The starting design is a 64-residue helical minibinder against a DUF4263 domain-containing protein from Lachnospiraceae.

Target: MIKTIKNDAQLCNYTTHQIEDAGIEVAIDDTLDKEQYIGIKIDDYYMGLNLQGETPKAVDFIVAVDCTCDSYVLYIMEFKNTGRPGAYTTSAINEKFDTAINRFLKQDFKYIFENDRFKYKDIKLYLVTSAYKEAMKYNNYAEFVRIKKLVENKDTLGNDLLLSNKPFYFRGKLLYIQREIPPNPVVRRIL

Starting binder: MTVTQLVKRVIDIIQIILGIRLDPEYKELVKRVVKEIAPEKGLTFTDEEIDEATDKALEELESQ

Predicted starting complex, target first:
Amino acid sequence: MIKTIKNDAQLCNYTTHQIEDAGIEVAIDDTLDKEQYIGIKIDDYYMGLNLQGETPKAVDFIVAVDCTCDSYVLYIMEFKNTGRPGAYTTSAINEKFDTAINRFLKQDFKYIFENDRFKYKDIKLYLVTSAYKEAMKYNNYAEFVRIKKLVENKDTLGNDLLLSNKPFYFRGKLLYIQREIPPNPVVRRIL
Amino acid sequence: MTVTQLVKRVIDIIQIILGIRLDPEYKELVKRVVKEIAPEKGLTFTDEEIDEATDKALEELESQ
């Protein structure tokens, strides 16, 4: 899969090994070399197509990771470093993940991602946010850090952290958008 | 500090952390954070005061 993406006539100019947008960078596990993963800038791909009418609104990245034996993990990621809280609705974010799954993976590049030879160990849908610049505007940074820890605590957050209850489906897997805050996620192999 | 002021401050911070606008579906998250933070600031509010202030603040956001 990784070489297929890298050499694809339509995707080759949209690949990267640095998973960075809007001042947010996602770390790559130190055990991965550049032959074992590839990032795809899918929002840039759709912006580059010069379509008649409305450009599809997609997430920032899909990262494919080689897990050996023709098995892979996909990281489907939207980055938000918003200067204004509340600029994005749940509906707008769901649209971006819908484009990634139901158009990019299932239609436009199905010959890559729905190839029966390739197996998926996991498919991860992440909203990655970093509000560090906005946090510095608050008079009490300790309060911000305290609230961030409360929001990140899984025992406190249960179902309240699901961005939406909207499921996505790909290759027989039921997928939900999960929120991550740097230094998470880390792009890893699943063995 | 009033319960209304604390709730609105907590909502502002949560919106920055999550990168989205909160709506009434986030009521229980907001209330839980307010209940944890208020004692740390030396503030005492009833569950009813927190509930009402949270509803009102989220309704105001929805109307924007």

The binder's first helix lays Ile13, Ile16 and Ile17 against target Phe144 and its neighbours. The loop that follows pairs its backbone with target Tyr88. The second helix rests on target Ile147 and Leu150 and forms salt bridges to target Glu143, Arg146 and Asp160.

All structures and binding outcomes here are computed, not measured. Each variant is built on the best design so far, the current lead, and compared with it.

## Tyr26Phe and Glu28Ala

Both changes lie in the binder's second helix. Tyr26 hydrogen-bonds to target Arg179, while Glu28 has no stable partner. The predicted interface is about as good as the starting design's, so neither change is kept. Phe26 only grazes target Thr90, and Ala28 target Asp160. The hydroxyl's bond to Arg179 appears dispensable in this setting.

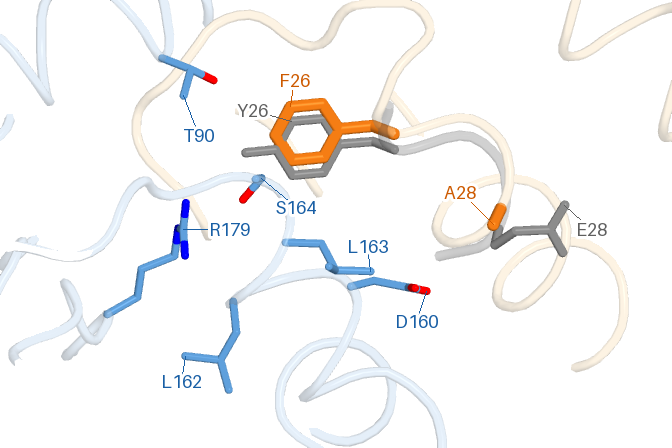
Tyr26Phe and Glu28Ala near target Thr90, Asp160 and Arg179, with old side chains gray, new ones orange and target residues blue. The close-ups each come from a single predicted structure, whose polar contacts are dashed; some don't hold up in repeat predictions, and the text doesn't count them.

## Ile16Val

Ile16, in the first helix, packs against target Ala131, Glu134, Tyr138 and Phe144. When you put valine here, predicted affinity holds, and the lead stays. Val16 loses Ala131 but keeps the other three, which probably supply most of the useful packing.

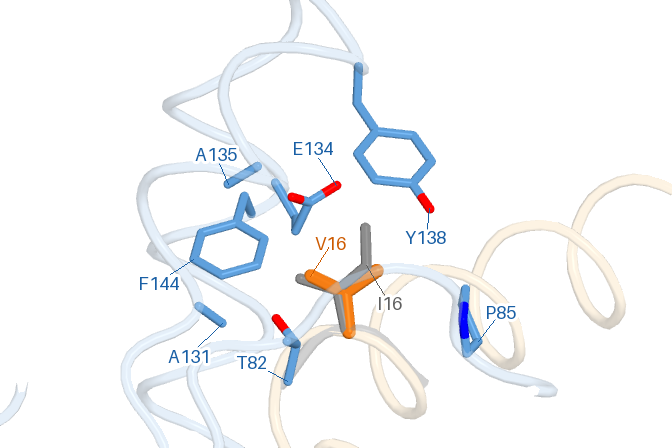
Ile16Val beside target Ala131, Glu134, Tyr138 and Phe144.

## Leu29Met

Leu29, in the second helix, rests on target Leu157. With methionine, the binder likely ranks alongside the current lead, which remains in place. Met29 lies against target Val151 instead, apparently trading one hydrophobic contact for a comparable one.

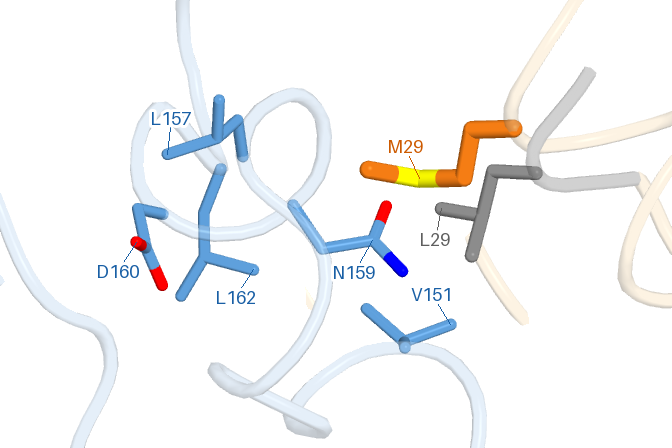
Leu29Met near target Val151 and Leu157.

## Gly19Tyr

Gly19, in the loop, only brushes target Thr82, Tyr88 and Thr129. The prediction for tyrosine is far better, and this variant becomes the lead.

Tyr19 packs against target Lys80, Pro85, Tyr88, Thr129, Ala131 and Glu134, and hydrogen-bonds to Ser130 and the Thr82 backbone. Binder Ile20 also gains a backbone bond to target Pro85, although the first helix gives up some contacts. The ring probably fills space that glycine leaves empty, with polar partners available for its hydroxyl.

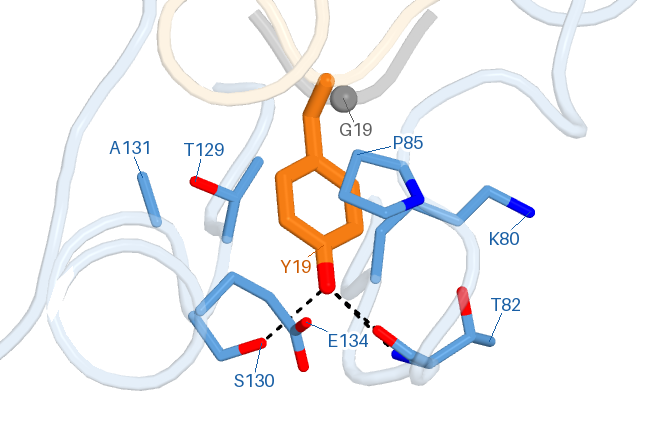
Gly19Tyr among target Lys80, Thr82, Pro85, Ser130 and Glu134.

## Ile20Leu and Tyr26Phe

In the current lead, loop residue Ile20 makes that backbone bond to target Pro85, and Tyr26 now hydrogen-bonds to target Thr90 and packs on Leu162. The predicted interface with both changes is far worse, and they are dropped. The modelling cannot place this binder reliably, so there are no new contacts to interpret, and this variant cannot divide the blame.

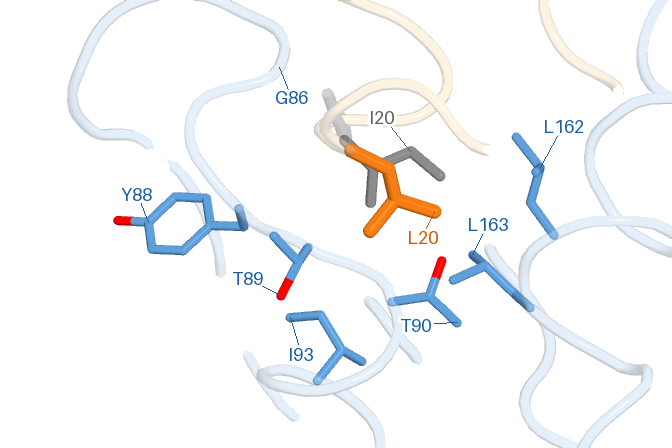
Ile20Leu near target Tyr88, Thr90, Ile93 and Leu163.

## Arg9Glu

Arg9, in the first helix, packs on target Tyr138 and forms a salt bridge with Glu143. When you reverse its charge, predicted affinity is about unchanged, and the lead keeps arginine. Glu9 sits close to the like charge of target Glu143, yet at no evident cost. Perhaps water screens this pair; the contacts alone do not explain the tolerance.

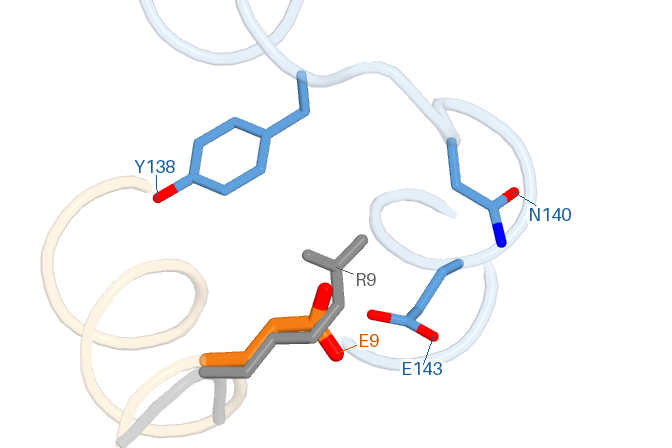
Arg9Glu beside target Tyr138, Asn140 and Glu143.

## Ile17Asn and Glu25Gly

Ile17, in the first helix, packs against target Phe144, Ile147, Lys148 and Val151. Glu25, in the second, just skims target Leu162. With both changes, the binder likely ranks far below the current lead, and the pair is discarded.

Asn17 gains a backbone bond to target Arg179 but loses Ile147 and Val151, while Gly25 has no lasting contact. A polar amide may suit this greasy patch poorly, and glycine may loosen the helix. Either could contribute.

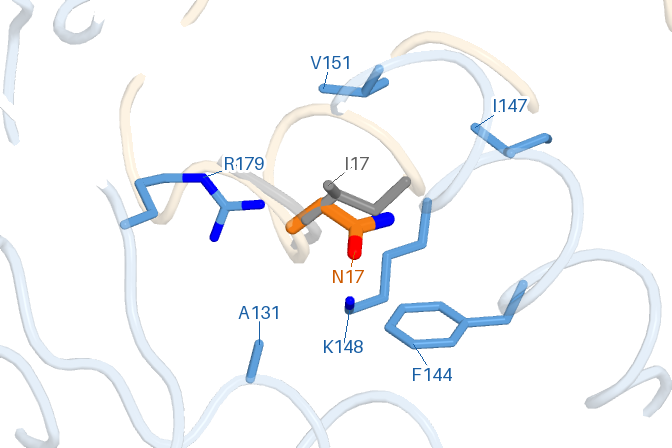
Ile17Asn against target Phe144, Ile147, Lys148 and Val151.

## Tyr19Ile

Tyr19 spans the site from target Lys80 to Glu134, bonding to Ser130 and the Thr82 backbone. The prediction for isoleucine is far worse, so tyrosine stays. Ile19 packs on target Lys80, Thr82, Leu127 and Thr129, but makes neither hydrogen bond and no longer reaches Pro85, Ala131 or Glu134. Hydrophobic bulk alone seems unable to replace a long, flat ring with a polar tip.

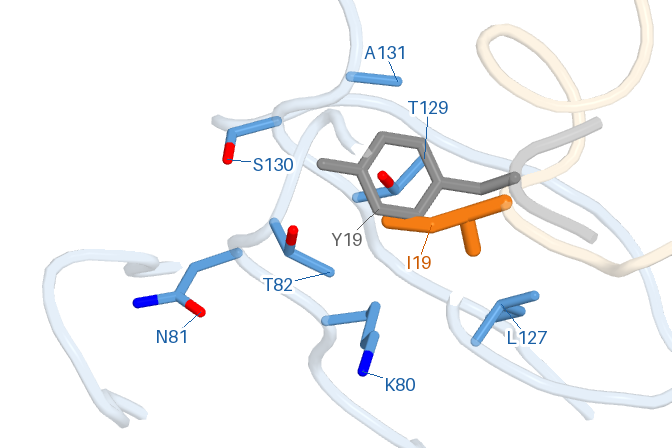
Tyr19Ile among target Lys80, Thr82, Leu127, Thr129 and Ser130.

## Ile17Val and Glu25Ser

Ile17 again starts on the patch around target Phe144 and Val151, with Glu25 grazing target Leu162. The predicted interface is better than the current lead's, and both changes are carried forward.

Val17 releases target Ile147 but keeps Phe144, Lys148 and Val151, and binder Leu18 regains its contact with Val151. Ser25 has no steady partner. A smaller side chain that remains hydrophobic may let the first helix settle better, but the gain belongs to the pair.

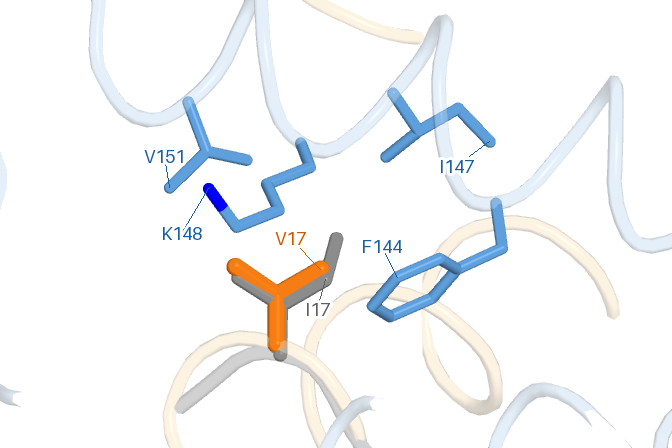
Ile17Val against target Phe144, Ile147, Lys148 and Val151.

## Ser25Pro and Val33Ile

In the second helix, Ser25 makes no steady target contact and Val33 packs on target Ile147 and Leu150. When you make both changes, predicted affinity falls sharply, and neither is kept.

Pro25 also lacks a partner. Ile33 adds target Val151, while binder Tyr19 loses its hold on target Pro85 and Ser130. Proline may distort the helix, or the larger isoleucine may nudge the binder out of position; the two effects cannot be separated.

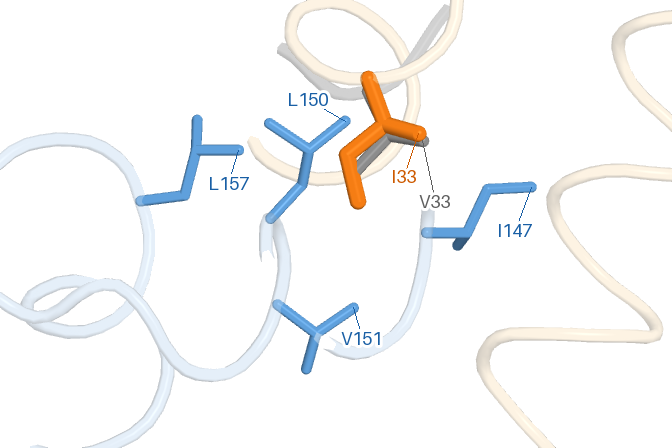
Val33Ile beside target Ile147, Leu150 and Val151.

## Glu40Ile

Glu40, in the second helix, forms a salt bridge with target Arg146. With isoleucine, the binder likely ranks far below the current lead, so glutamate is retained. Ile40 packs on that arginine, and binder Ile37 joins it, but neither offers a countercharge. Losing the bridge is the probable cost. Compare binder Arg9: salt bridges that look alike need not matter equally.

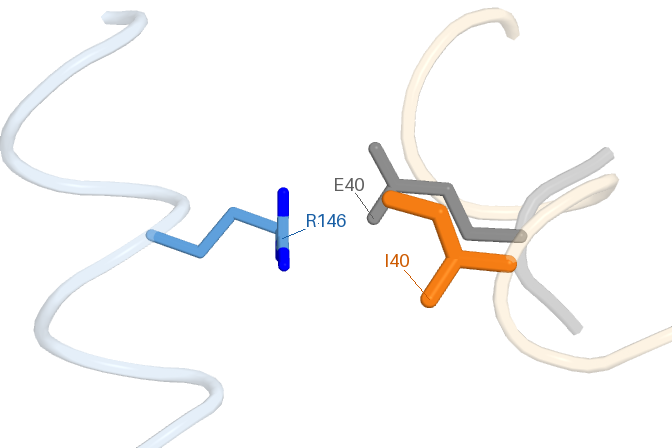
Glu40Ile beside target Arg146.

## Tyr26Phe

Tyr26 now packs on target Leu162 and hydrogen-bonds to both its backbone and Thr90. The prediction for phenylalanine alone is far worse, and the change is dropped. Phe26 makes only glancing contact with those residues, and binder Leu18 and Tyr19 lose their bonds to target Arg179 and Ser130.

The same change, paired with Glu28Ala, is tolerated in the starting design, where Tyr26 has a different partner. The hydroxyl's value therefore seems to depend on its setting. Its loss could also account for the result with Ile20Leu, leaving leucine's own effect unknown.

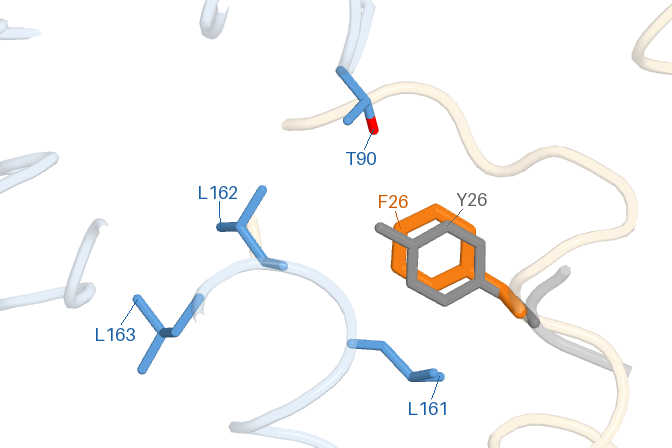
Tyr26Phe near target Thr90 and Leu162.

## Leu29Asn

Leu29 lies against target Val151 and Leu162 in the current lead. The predicted interface with asparagine is far worse, so leucine stays. Asn29 turns to target Leu157 and Asp160, hydrogen-bonding to the latter, while the binder's loop loses its bonds to target Ser130 and Pro85. Given the earlier tolerance of methionine, this position appears to need hydrophobic packing that a new hydrogen bond cannot replace.

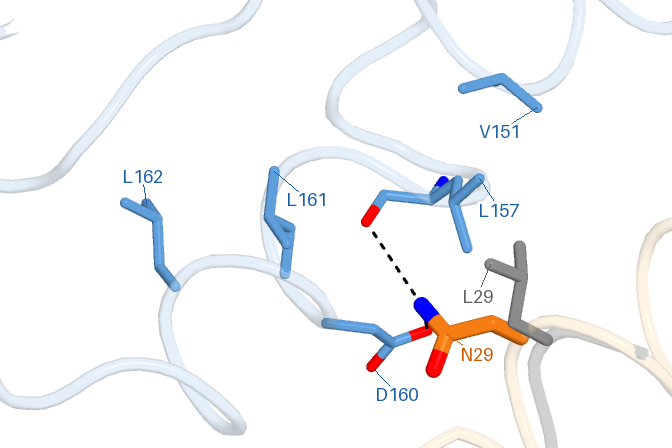
Leu29Asn among target Val151, Leu157, Asp160 and Leu162.

## Ser25Glu and Glu40Arg

Ser25 has no stable target partner, and Glu40 pairs with target Arg146. When you introduce both changes, predicted affinity drops steeply, and the lead is unchanged. Glu25 finds no partner either, while Arg40 brings a positive charge against target Arg146. Losing the bridge fits the Glu40Ile result, and repulsion may add to it, though undoing the serine could also contribute.

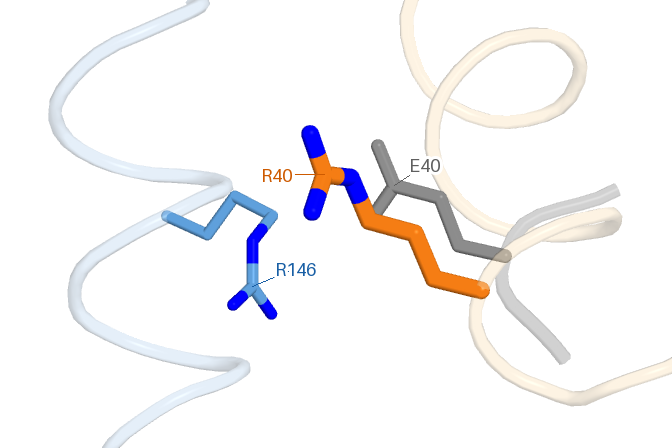
Glu40Arg beside target Arg146.

## Ile20Val

Ile20, in the loop, packs on target Leu163 and bonds through its backbone to Pro85. With valine, the binder likely ranks above the current lead, and the change is kept. Val20 preserves the backbone bond and packs instead on target Thr89, Thr90 and Ile93. Binder Ser25 gains a backbone bond to target Ser164. The shorter branched side chain probably fits this corner more comfortably.

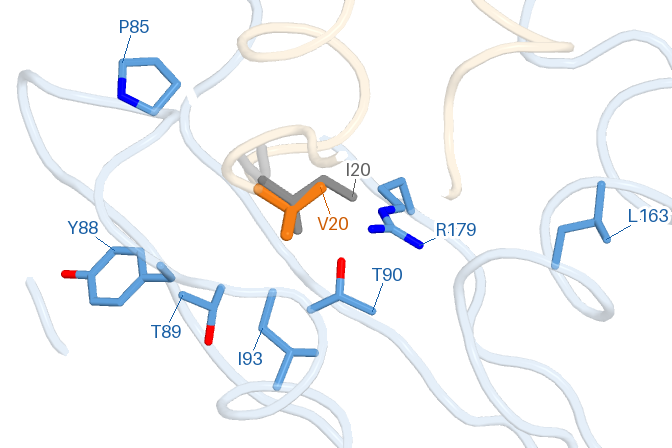
Ile20Val among target Pro85, Thr89, Thr90, Ile93 and Leu163.

## What this target wants

The best design overall carries Ile17Val, Gly19Tyr, Ile20Val and Glu25Ser. It is predicted to bind far better than the start, with a confidently modelled interface.

Final binder: MTVTQLVKRVIDIIQIVLYVRLDPSYKELVKRVVKEIAPEKGLTFTDEEIDEATDKALEELESQ

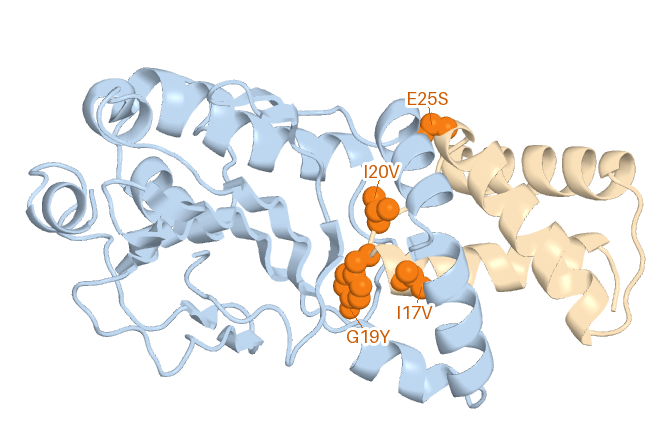
The whole final complex, with the target pale blue, the binder pale orange and the side chains that differ from the start as orange spheres.

The predictions favor tyrosine at binder position 19, packed between target Lys80, Pro85 and Ala131 and bonded to Ser130 and the Thr82 backbone. Around it they favor a compact valine at 20, a tyrosine at 26 that can bond to target Thr90, and glutamate at 40 opposite target Arg146.

Along the target helix from Phe144 to Val151, they favor hydrophobic side chains at binder positions 17 and 29, with the support for Val17 shared with Ser25. Binder positions 9 and 16 look more forgiving.

The changes they disfavor are isoleucine or glycine at 19, removing the hydroxyl at 26 once it engages target Thr90, asparagine at 29 and giving up the negative charge at 40. Asn17 with Gly25, and Pro25 with Ile33, are also best avoided, though the evidence applies only to each pair.